Client: The target is a hemerythrin-like domain-containing protein from Agaricineae. Its site mixes oily methionines and aromatic rings with charged side chains. How does a binder cover the former without leaving the latter short of partners?

The target sequence is: MDTDQAEIEMKQWNRLADRMDMFHNMFKDDFNQLYDLADGSFDKLGLGLSGYLQLAQSLINHLTLHHNLEERYIFPSLGEYLPQFSKSVNGAHLQSHHDIHEGLESLGSLVKKWSKDPSHYSPNEMRQCLDGFREVLFHHLDEEVRDLQGENLMKYMTLQDVNRITV

The starting design, an 88-residue minibinder, is: SRFNERSAKKFRVMADQVVRLYEQGLDVDEALAYVKSFFKEYVDDPEDYEEMKRIFKNFVEKGDPEEFLKDFDKLLEKILEKEKARRQ

Predicted structure:
């Protein structure tokens, strides 16, 4: 097998991980932005508190929909080969989604509170909320990508199986 | 708007994801709703949002993945060109 063919096959084996990583880096960036700006530095960007809270709501909405798409459409296909994605055998990734969604609910409550009462905004409350699920979120996002690496997939799947999976 | 080259790439991948779910015979309504929600956060011009909705409706009605991807990419390129011109 020549070098060009090996490179093509390596990209095919890593396709799922690379696509998932692209989504996950977007969420990490958005989370880190919320964390970094929580001290009021959103004003330096011209956002104001209202714009900052809109960024928080955007993360809630997009991450919730992403996880819902995964659970409904993506995890069932992967769970045929990899039990950590399965619904029916205590899939670790489904549990992580539940834990993360609890954190997103707490964040959503704060966004609602401060949208109604902007004068009550508290950098400490915001960072405490984000710290409450930061580790679970980042670990889960990394763990999904790790599980989808080609070197892991080839233990359980053919390349044809991988090419039929959508992520 | 927050629309740029990076977000356009993300939208292209999401559209490809919708097509692949469709080709597996799965209902894509939830996936399309996700893309609409994300598009709304990044794109200011109501005309572009309405065009996105027309493209998505045509896909649901016709089931033509090639036309869908082509039309959506064309819309994304139009928005990119508008954002580049606005920022000069």
């Amino acid at each position: 097998m020549d070098t060009d063919q090996a490179e093509i096959e390596m990209k095919q084996w890593n396709r799922l991980a690379d696509r998932m990583d692209m989504f996950h880096n977007m969420f990490k960036d958005d989370f880190n932005q919320l964390y970094d700006l929580a001290d009021g530095s959103f004003d330096k960007l011209g956002l104001g508190l209202s714009g900052y809270l809109q960024l928080a709501q955007s993360l809630i909405n997009h991450l919730t929909l992403h996880h819902n798409l995964e659970e409904r459409y993506i995890f069932p296909s992967l769970g045929e080969y990899l039990p950590q994605f399965s619904k029916s055998v205590n899939g670790a990734h489904l549990q992580s989604h539940h834990d993360i969604h609890e954190g997103l609910e707490s964040l959503g409550s704060l966004v609602k509170k401060w949208s109604k009462d902007p004068s009550h905004y508290s950098p400490n409350e915001m960072r405490q909320c984000l710290d409450g699920f930061r580790e679970v979120l980042f670990h889960h996002l990394d763990e999904e990508v790790r599980d989808l690496q080609g070197e892991n997939l080839m233990k359980y799947m053919t390349l044809q199986d991988v090419n039929r999976i959508t992520v | 708007s927050r629309f740029n080259e990076r977000s356009a790439k993300k939208f292209r991948v999401m559209a490809d994801q919708v097509v692949r779910l469709y080709e597996q015979g799965l209902d894509v309504d939830e996936a399309l709703a996700y893309v609409k929600s994300f598009f709304k956060e990044y794109v200011d011009d109501p005309e572009d949002y309405e065009e996105m909705k027309r493209i998505f409706k045509n896909f649901v009605e016709k089931g033509d993945p090639e036309e869908f991807l082509k039309d959506f990419d064309k819309l994304l390129e139009k928005i990119l060109e508008k954002e580049k011109a606005r920022r000069q």

Consultant: Compare each variant with the best design so far. All structures and binding outcomes here are computed, not measured.

Client: Binder Ser37, in helix 2, grazes target Leu65. In the model, does serine 37 to valine tighten or loosen the complex?

Consultant: Neither; it is about the same, so serine stays. Valine rests against Leu65, apparently adding little.

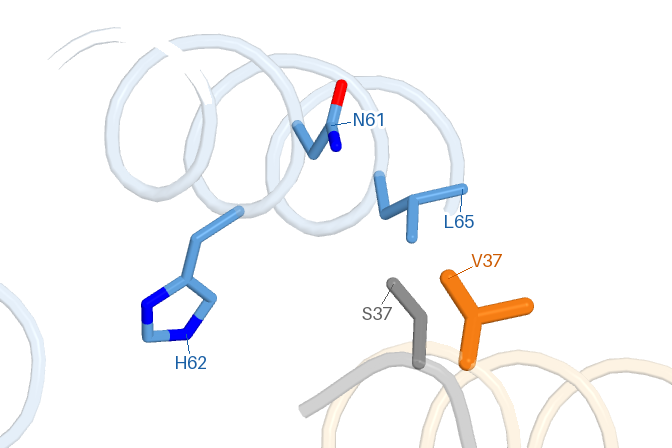
Serine 37 to valine near target Asn61, His62 and Leu65, with the old side chain gray, the new orange and target residues blue. In every panel, a dashed line is a polar contact in that particular model; only those that persist from model to model count as bonds in the text.

Client: Binder Lys10, in helix 1, touches target Met26. Is lysine 10 to leucine a predicted gain?

Consultant: Yes, a large one, and it is kept. Leucine nestles against target Met22, Phe23 and Met26. This greasy patch probably prefers a hydrocarbon side chain to one ending in a charge.

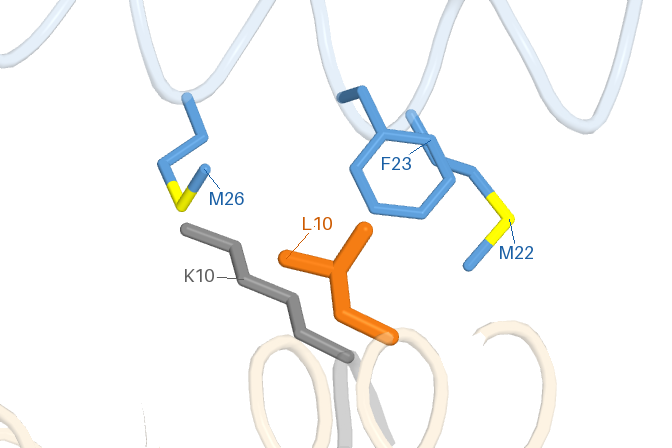
Lysine 10 to leucine beside target Met22, Phe23 and Met26.

Client: Binder Asp16 forms a salt bridge with target Arg19, and binder Leu21 touches target Tyr73 and Thr166. Say whether aspartate 16 to serine with leucine 21 to alanine raises predicted binding.

Consultant: It doesn't; it lowers it sharply. Serine offers Arg19 only a hydrogen bond, and alanine merely brushes Thr166. Lost packing may matter, but the mutations can't be separated.

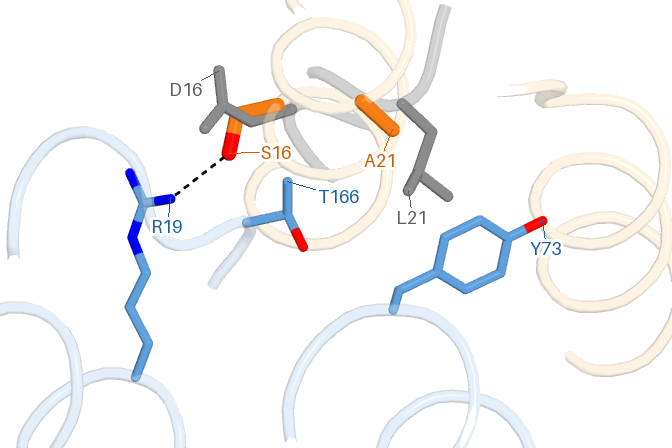
Aspartate 16 to serine and leucine 21 to alanine, with target Arg19, Tyr73 and Thr166.

Client: Binder Arg2 now pairs with target Asp30, and binder Ala31 skims target Leu69. Does arginine 2 to tyrosine with alanine 31 to valine tighten or loosen the modelled complex?

Consultant: It loosens it. Valine reaches target Leu69 and Tyr73, but tyrosine finds no lasting contact. Losing the charge pair may outweigh the added packing.

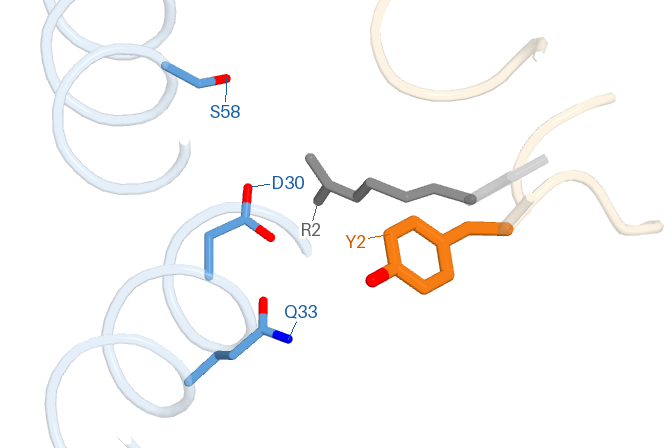
Arginine 2 to tyrosine near target Asp30, Gln33 and Ser58.

Client: Binder Phe39 has no steady target contact, while binder Glu41 hydrogen-bonds to target Ser58 and touches His62. Should phenylalanine 39 to isoleucine with glutamate 41 to lysine count as a predicted gain?

Consultant: Yes, and both carry forward. Isoleucine also stays off the target. Lysine lies against target Met26 and replaces binder Arg2 as the partner of target Asp30. A positive charge plausibly suits that acidic neighbor, though neither mutation appears alone.

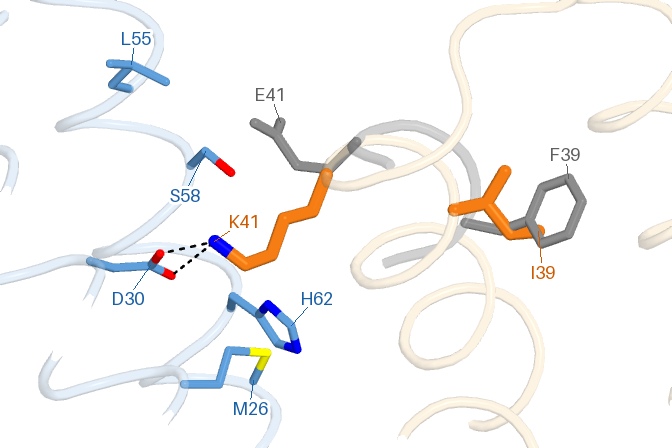
Phenylalanine 39 to isoleucine and glutamate 41 to lysine, with target Met26, Asp30 and His62.

Client: Binder Asp27, in a loop, hydrogen-bonds through its backbone to target Tyr73; binder Lys36 and Asp71 have no regular contact. Do aspartate 27 to serine, lysine 36 to glutamate and aspartate 71 to alanine raise predicted binding?

Consultant: They do, and all are kept. None of the new residues steadily touches the target, but binder Leu26 gains a backbone hydrogen bond to Tyr73 and packing against target Leu69. The benefit may be indirect, through how the loop sits.

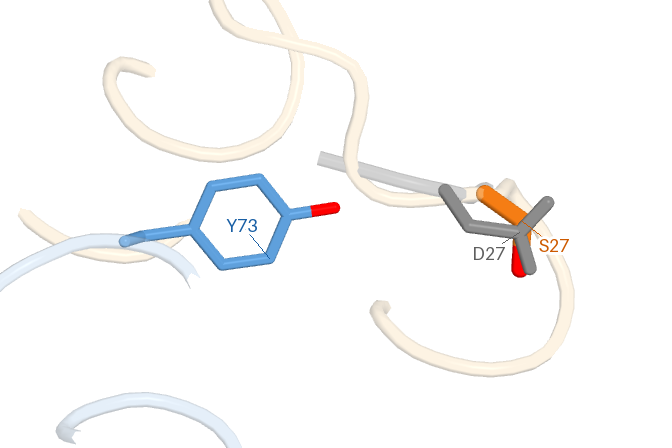
Aspartate 27 to serine near target Tyr73.

Client: Binder Met14 touches target Phe23, binder Gln24 meets target Tyr73 and Thr166, and binder Lys41 engages target Asp30 and His62. Do methionine 14 to leucine, glutamine 24 to phenylalanine and lysine 41 to serine tighten or loosen the modelled complex?

Consultant: They loosen it greatly. Leucine keeps Phe23, phenylalanine hardly reaches its neighbors, and serine bonds to target Ser58 instead. Losing lysine's salt bridge and glutamine's hydrogen bond to Thr166 could both contribute.

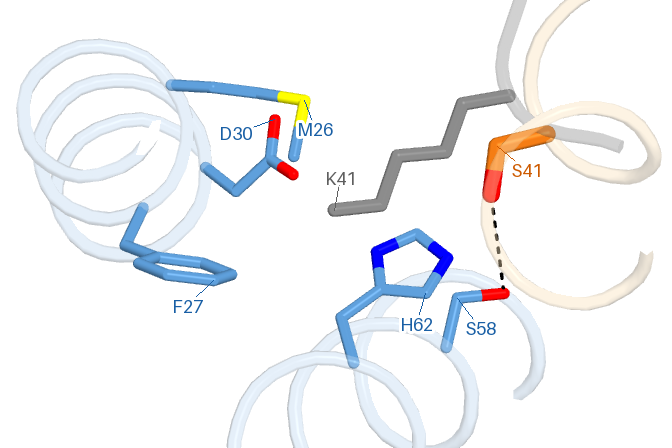
Lysine 41 to serine near target Asp30, Ser58 and His62.

Client: Binder Arg20 touches target Thr166, and binder Phe38 sits against target Phe23, Met26 and His62. Is arginine 20 to methionine with phenylalanine 38 to methionine a predicted gain?

Consultant: No, a large loss. Position 20 retains its contact, but position 38 loses Phe23. A flexible chain may fill that space less well than a ring.

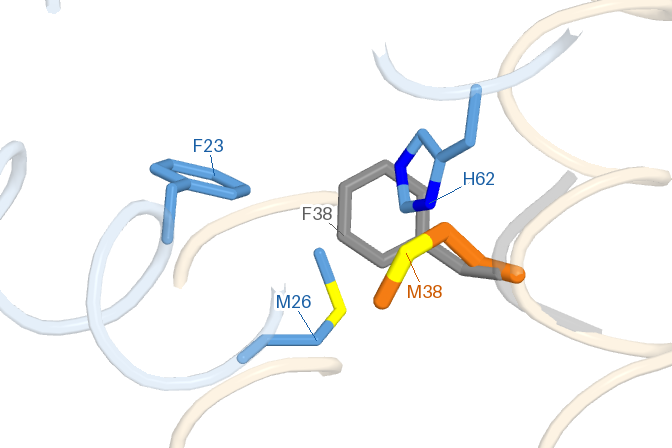
Phenylalanine 38 to methionine beside target Phe23, Met26 and His62.

Client: Binder Leu21 touches target Leu69, Tyr73 and Thr166; binder Glu30 and Lys41 pair with target Arg72 and Asp30, respectively. Do leucine 21 to isoleucine, glutamate 30 to valine and lysine 41 to glutamine raise predicted binding?

Consultant: They lower it. Isoleucine loses Leu69, valine packs around Arg72, and glutamine bonds to target Ser58. Both salt bridges vanish, and valine's packing seemingly can't compensate.

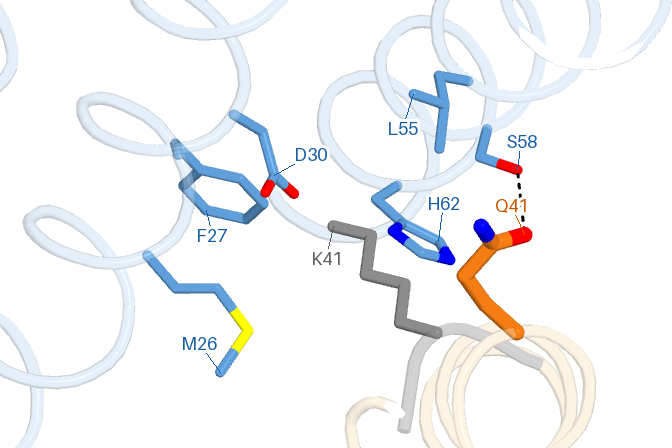
Lysine 41 to glutamine near target Asp30, Ser58 and His62.

Client: Binder Lys9 touches target Met22, binder Lys41 holds target Asp30 and His62, and binder Val43 has no steady contact. Do lysine 9 to glutamate, lysine 41 to glutamine and valine 43 to threonine tighten or loosen the modelled complex?

Consultant: They loosen it greatly. Glutamate keeps Met22, and threonine stays clear. Glutamine hydrogen-bonds to Asp30 and His62 but lacks a charge, a possible cause.

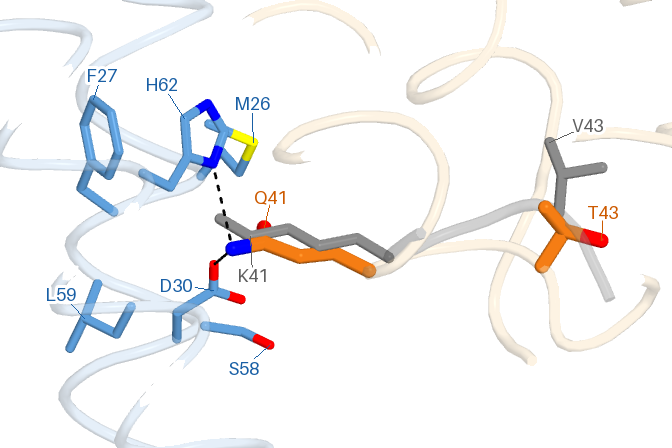
Lysine 41 to glutamine and valine 43 to threonine, with target Asp30 and His62.

Client: Binder Asp16 still pairs with target Arg19. Is aspartate 16 to tryptophan a predicted gain?

Consultant: No, it is about neutral, so aspartate stays. Tryptophan leans on target Thr166 and Val167. Either that offsets the lost salt bridge, or the bridge contributes little.

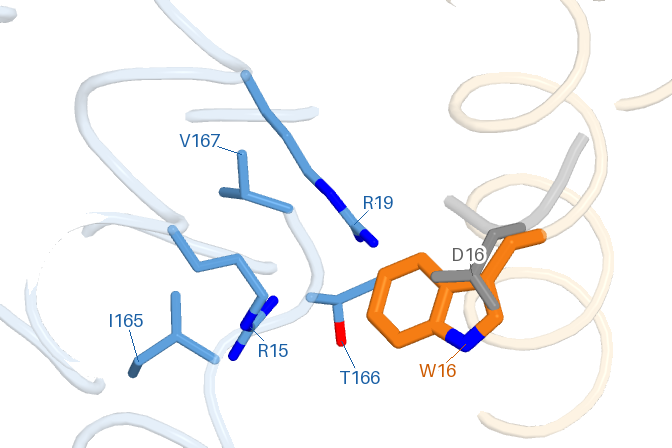
Aspartate 16 to tryptophan near target Arg19, Thr166 and Val167.

Client: Binder Leu10 covers target Met22, Phe23 and Met26, while binder Ala33 grazes target Leu65. Does leucine 10 to isoleucine with alanine 33 to phenylalanine raise predicted binding?

Consultant: It lowers it. Phenylalanine settles on Leu65, but isoleucine keeps only Met22. Branching nearer the backbone may fit this patch poorly.

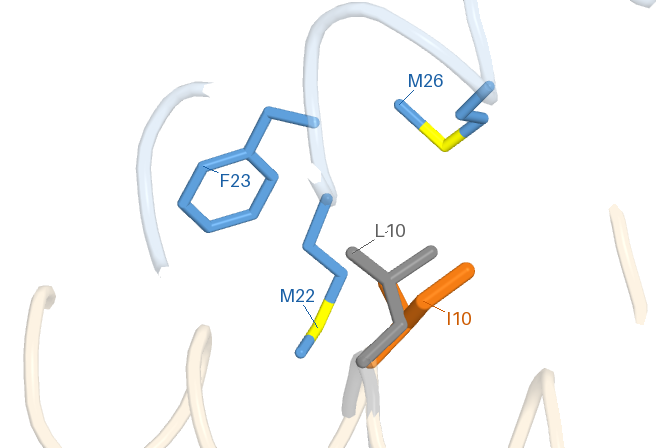
Leucine 10 to isoleucine beside target Met22, Phe23 and Met26.

Client: Binder Val13 sits against target Arg19, Met22 and Phe23. Does valine 13 to tryptophan tighten or loosen the modelled complex?

Consultant: It loosens it greatly, and no reliable binding arrangement emerges. Tryptophan is probably too bulky here.

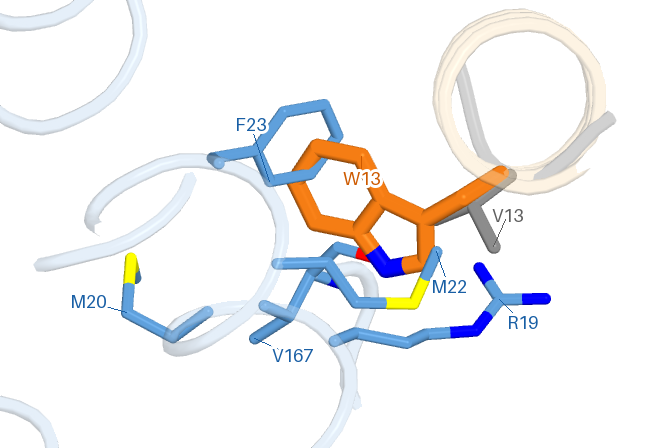
Valine 13 to tryptophan, laid onto the earlier design's pose, near target Arg19, Met22 and Phe23.

Client: Binder Lys9 touches target Met22, and binder Asp44 has no regular contact. Is lysine 9 to glutamate with aspartate 44 to serine a predicted gain?

Consultant: No, it is roughly neutral, and neither is kept. Glutamate still touches Met22, and serine stays away. This suggests that the earlier loss involving Glu9 came from its companion mutations.

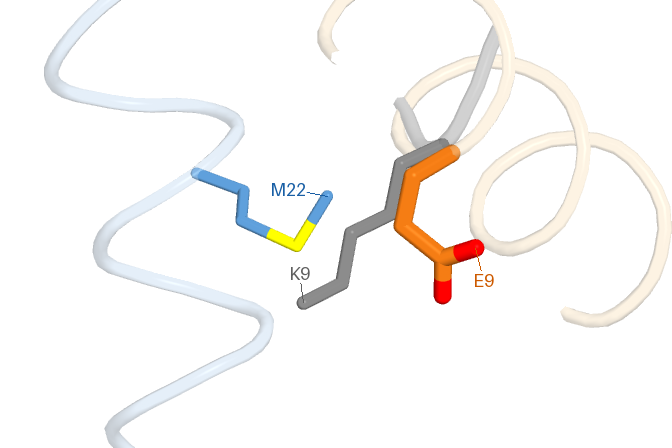
Lysine 9 to glutamate beside target Met22.

Client: Binder Arg6 brushes target Asn25 and Asp29; binder Leu26 touches target Leu69 and Tyr73. Does arginine 6 to asparagine with leucine 26 to threonine raise predicted binding?

Consultant: It lowers it sharply. Asparagine makes no steady contact. Threonine still touches Tyr73, but loses Leu69 and the backbone hydrogen bond, perhaps unseating the loop.

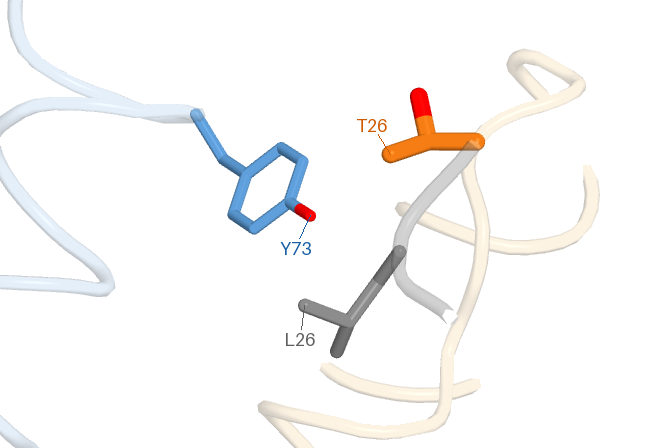
Leucine 26 to threonine near target Tyr73, with the old binder laid onto the new pose.

Client: Binder Phe38 touches target Phe23, Met26 and His62, binder Lys41 holds target Asp30 and His62, and binder Tyr42 touches target Met26. Do phenylalanine 38 to lysine, lysine 41 to histidine and tyrosine 42 to tryptophan tighten or loosen the modelled complex?

Consultant: They loosen it greatly, leaving no trustworthy placement or contacts to interpret. Burying a charge at position 38 is one plausible cause.

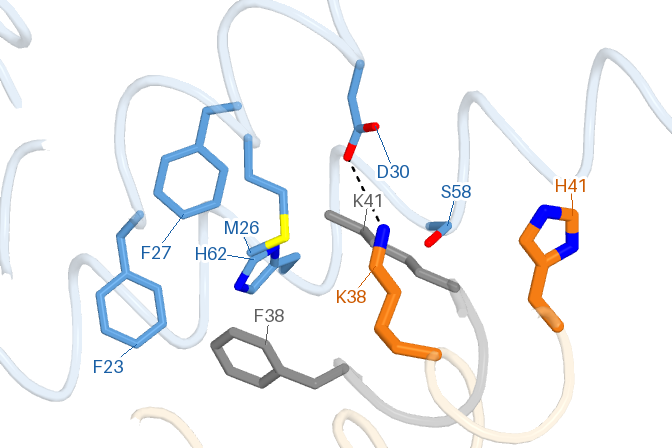
Phenylalanine 38 to lysine and lysine 41 to histidine near target Phe23, Met26, Asp30 and His62.

Client: Which design is best overall?

Consultant: The one carrying Leu10, Ser27, Glu36, Ile39, Lys41 and Ala71. It is predicted to bind far better than the start, with a confidently modelled interface.

Its sequence is: SRFNERSAKLFRVMADQVVRLYEQGLSVDEALAYVESFIKKYVDDPEDYEEMKRIFKNFVEKGDPEEFLKAFDKLLEKILEKEKARRQ

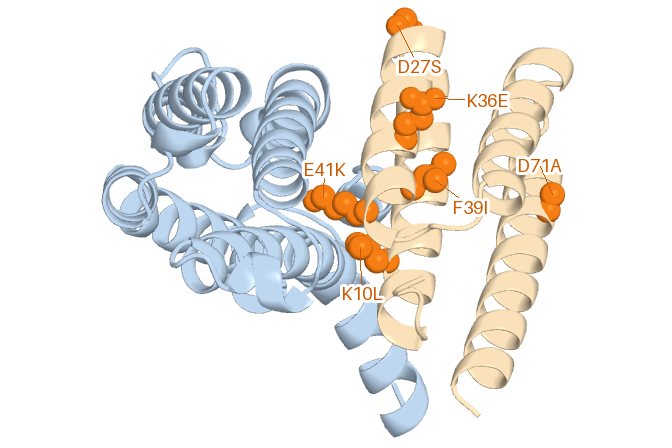
The final complex, with the target pale blue, the binder pale orange and side chains that differ from the start as orange spheres.

Client: What does this target want from a binder?

Consultant: The predictions favor well-fitted nonpolar side chains over target Met22, Phe23 and Met26: leucine at binder position 10, something compact like valine at 13, and probably phenylalanine at 38. They also favor binder leucines 21 and 26 against target Leu69 and Tyr73, binder Lys41 opposite target Asp30, and perhaps binder Glu30 opposite target Arg72. Those preferences are less certain, since they rest on combined mutations.

Binder positions 9, 16 and 37 look more tolerant, and extra packing on target Leu65 brings no evident benefit. The predictions argue against bulk at position 13, charge at 10 or 38, smaller side chains at 21 or 26, and giving up the positive charge at 41.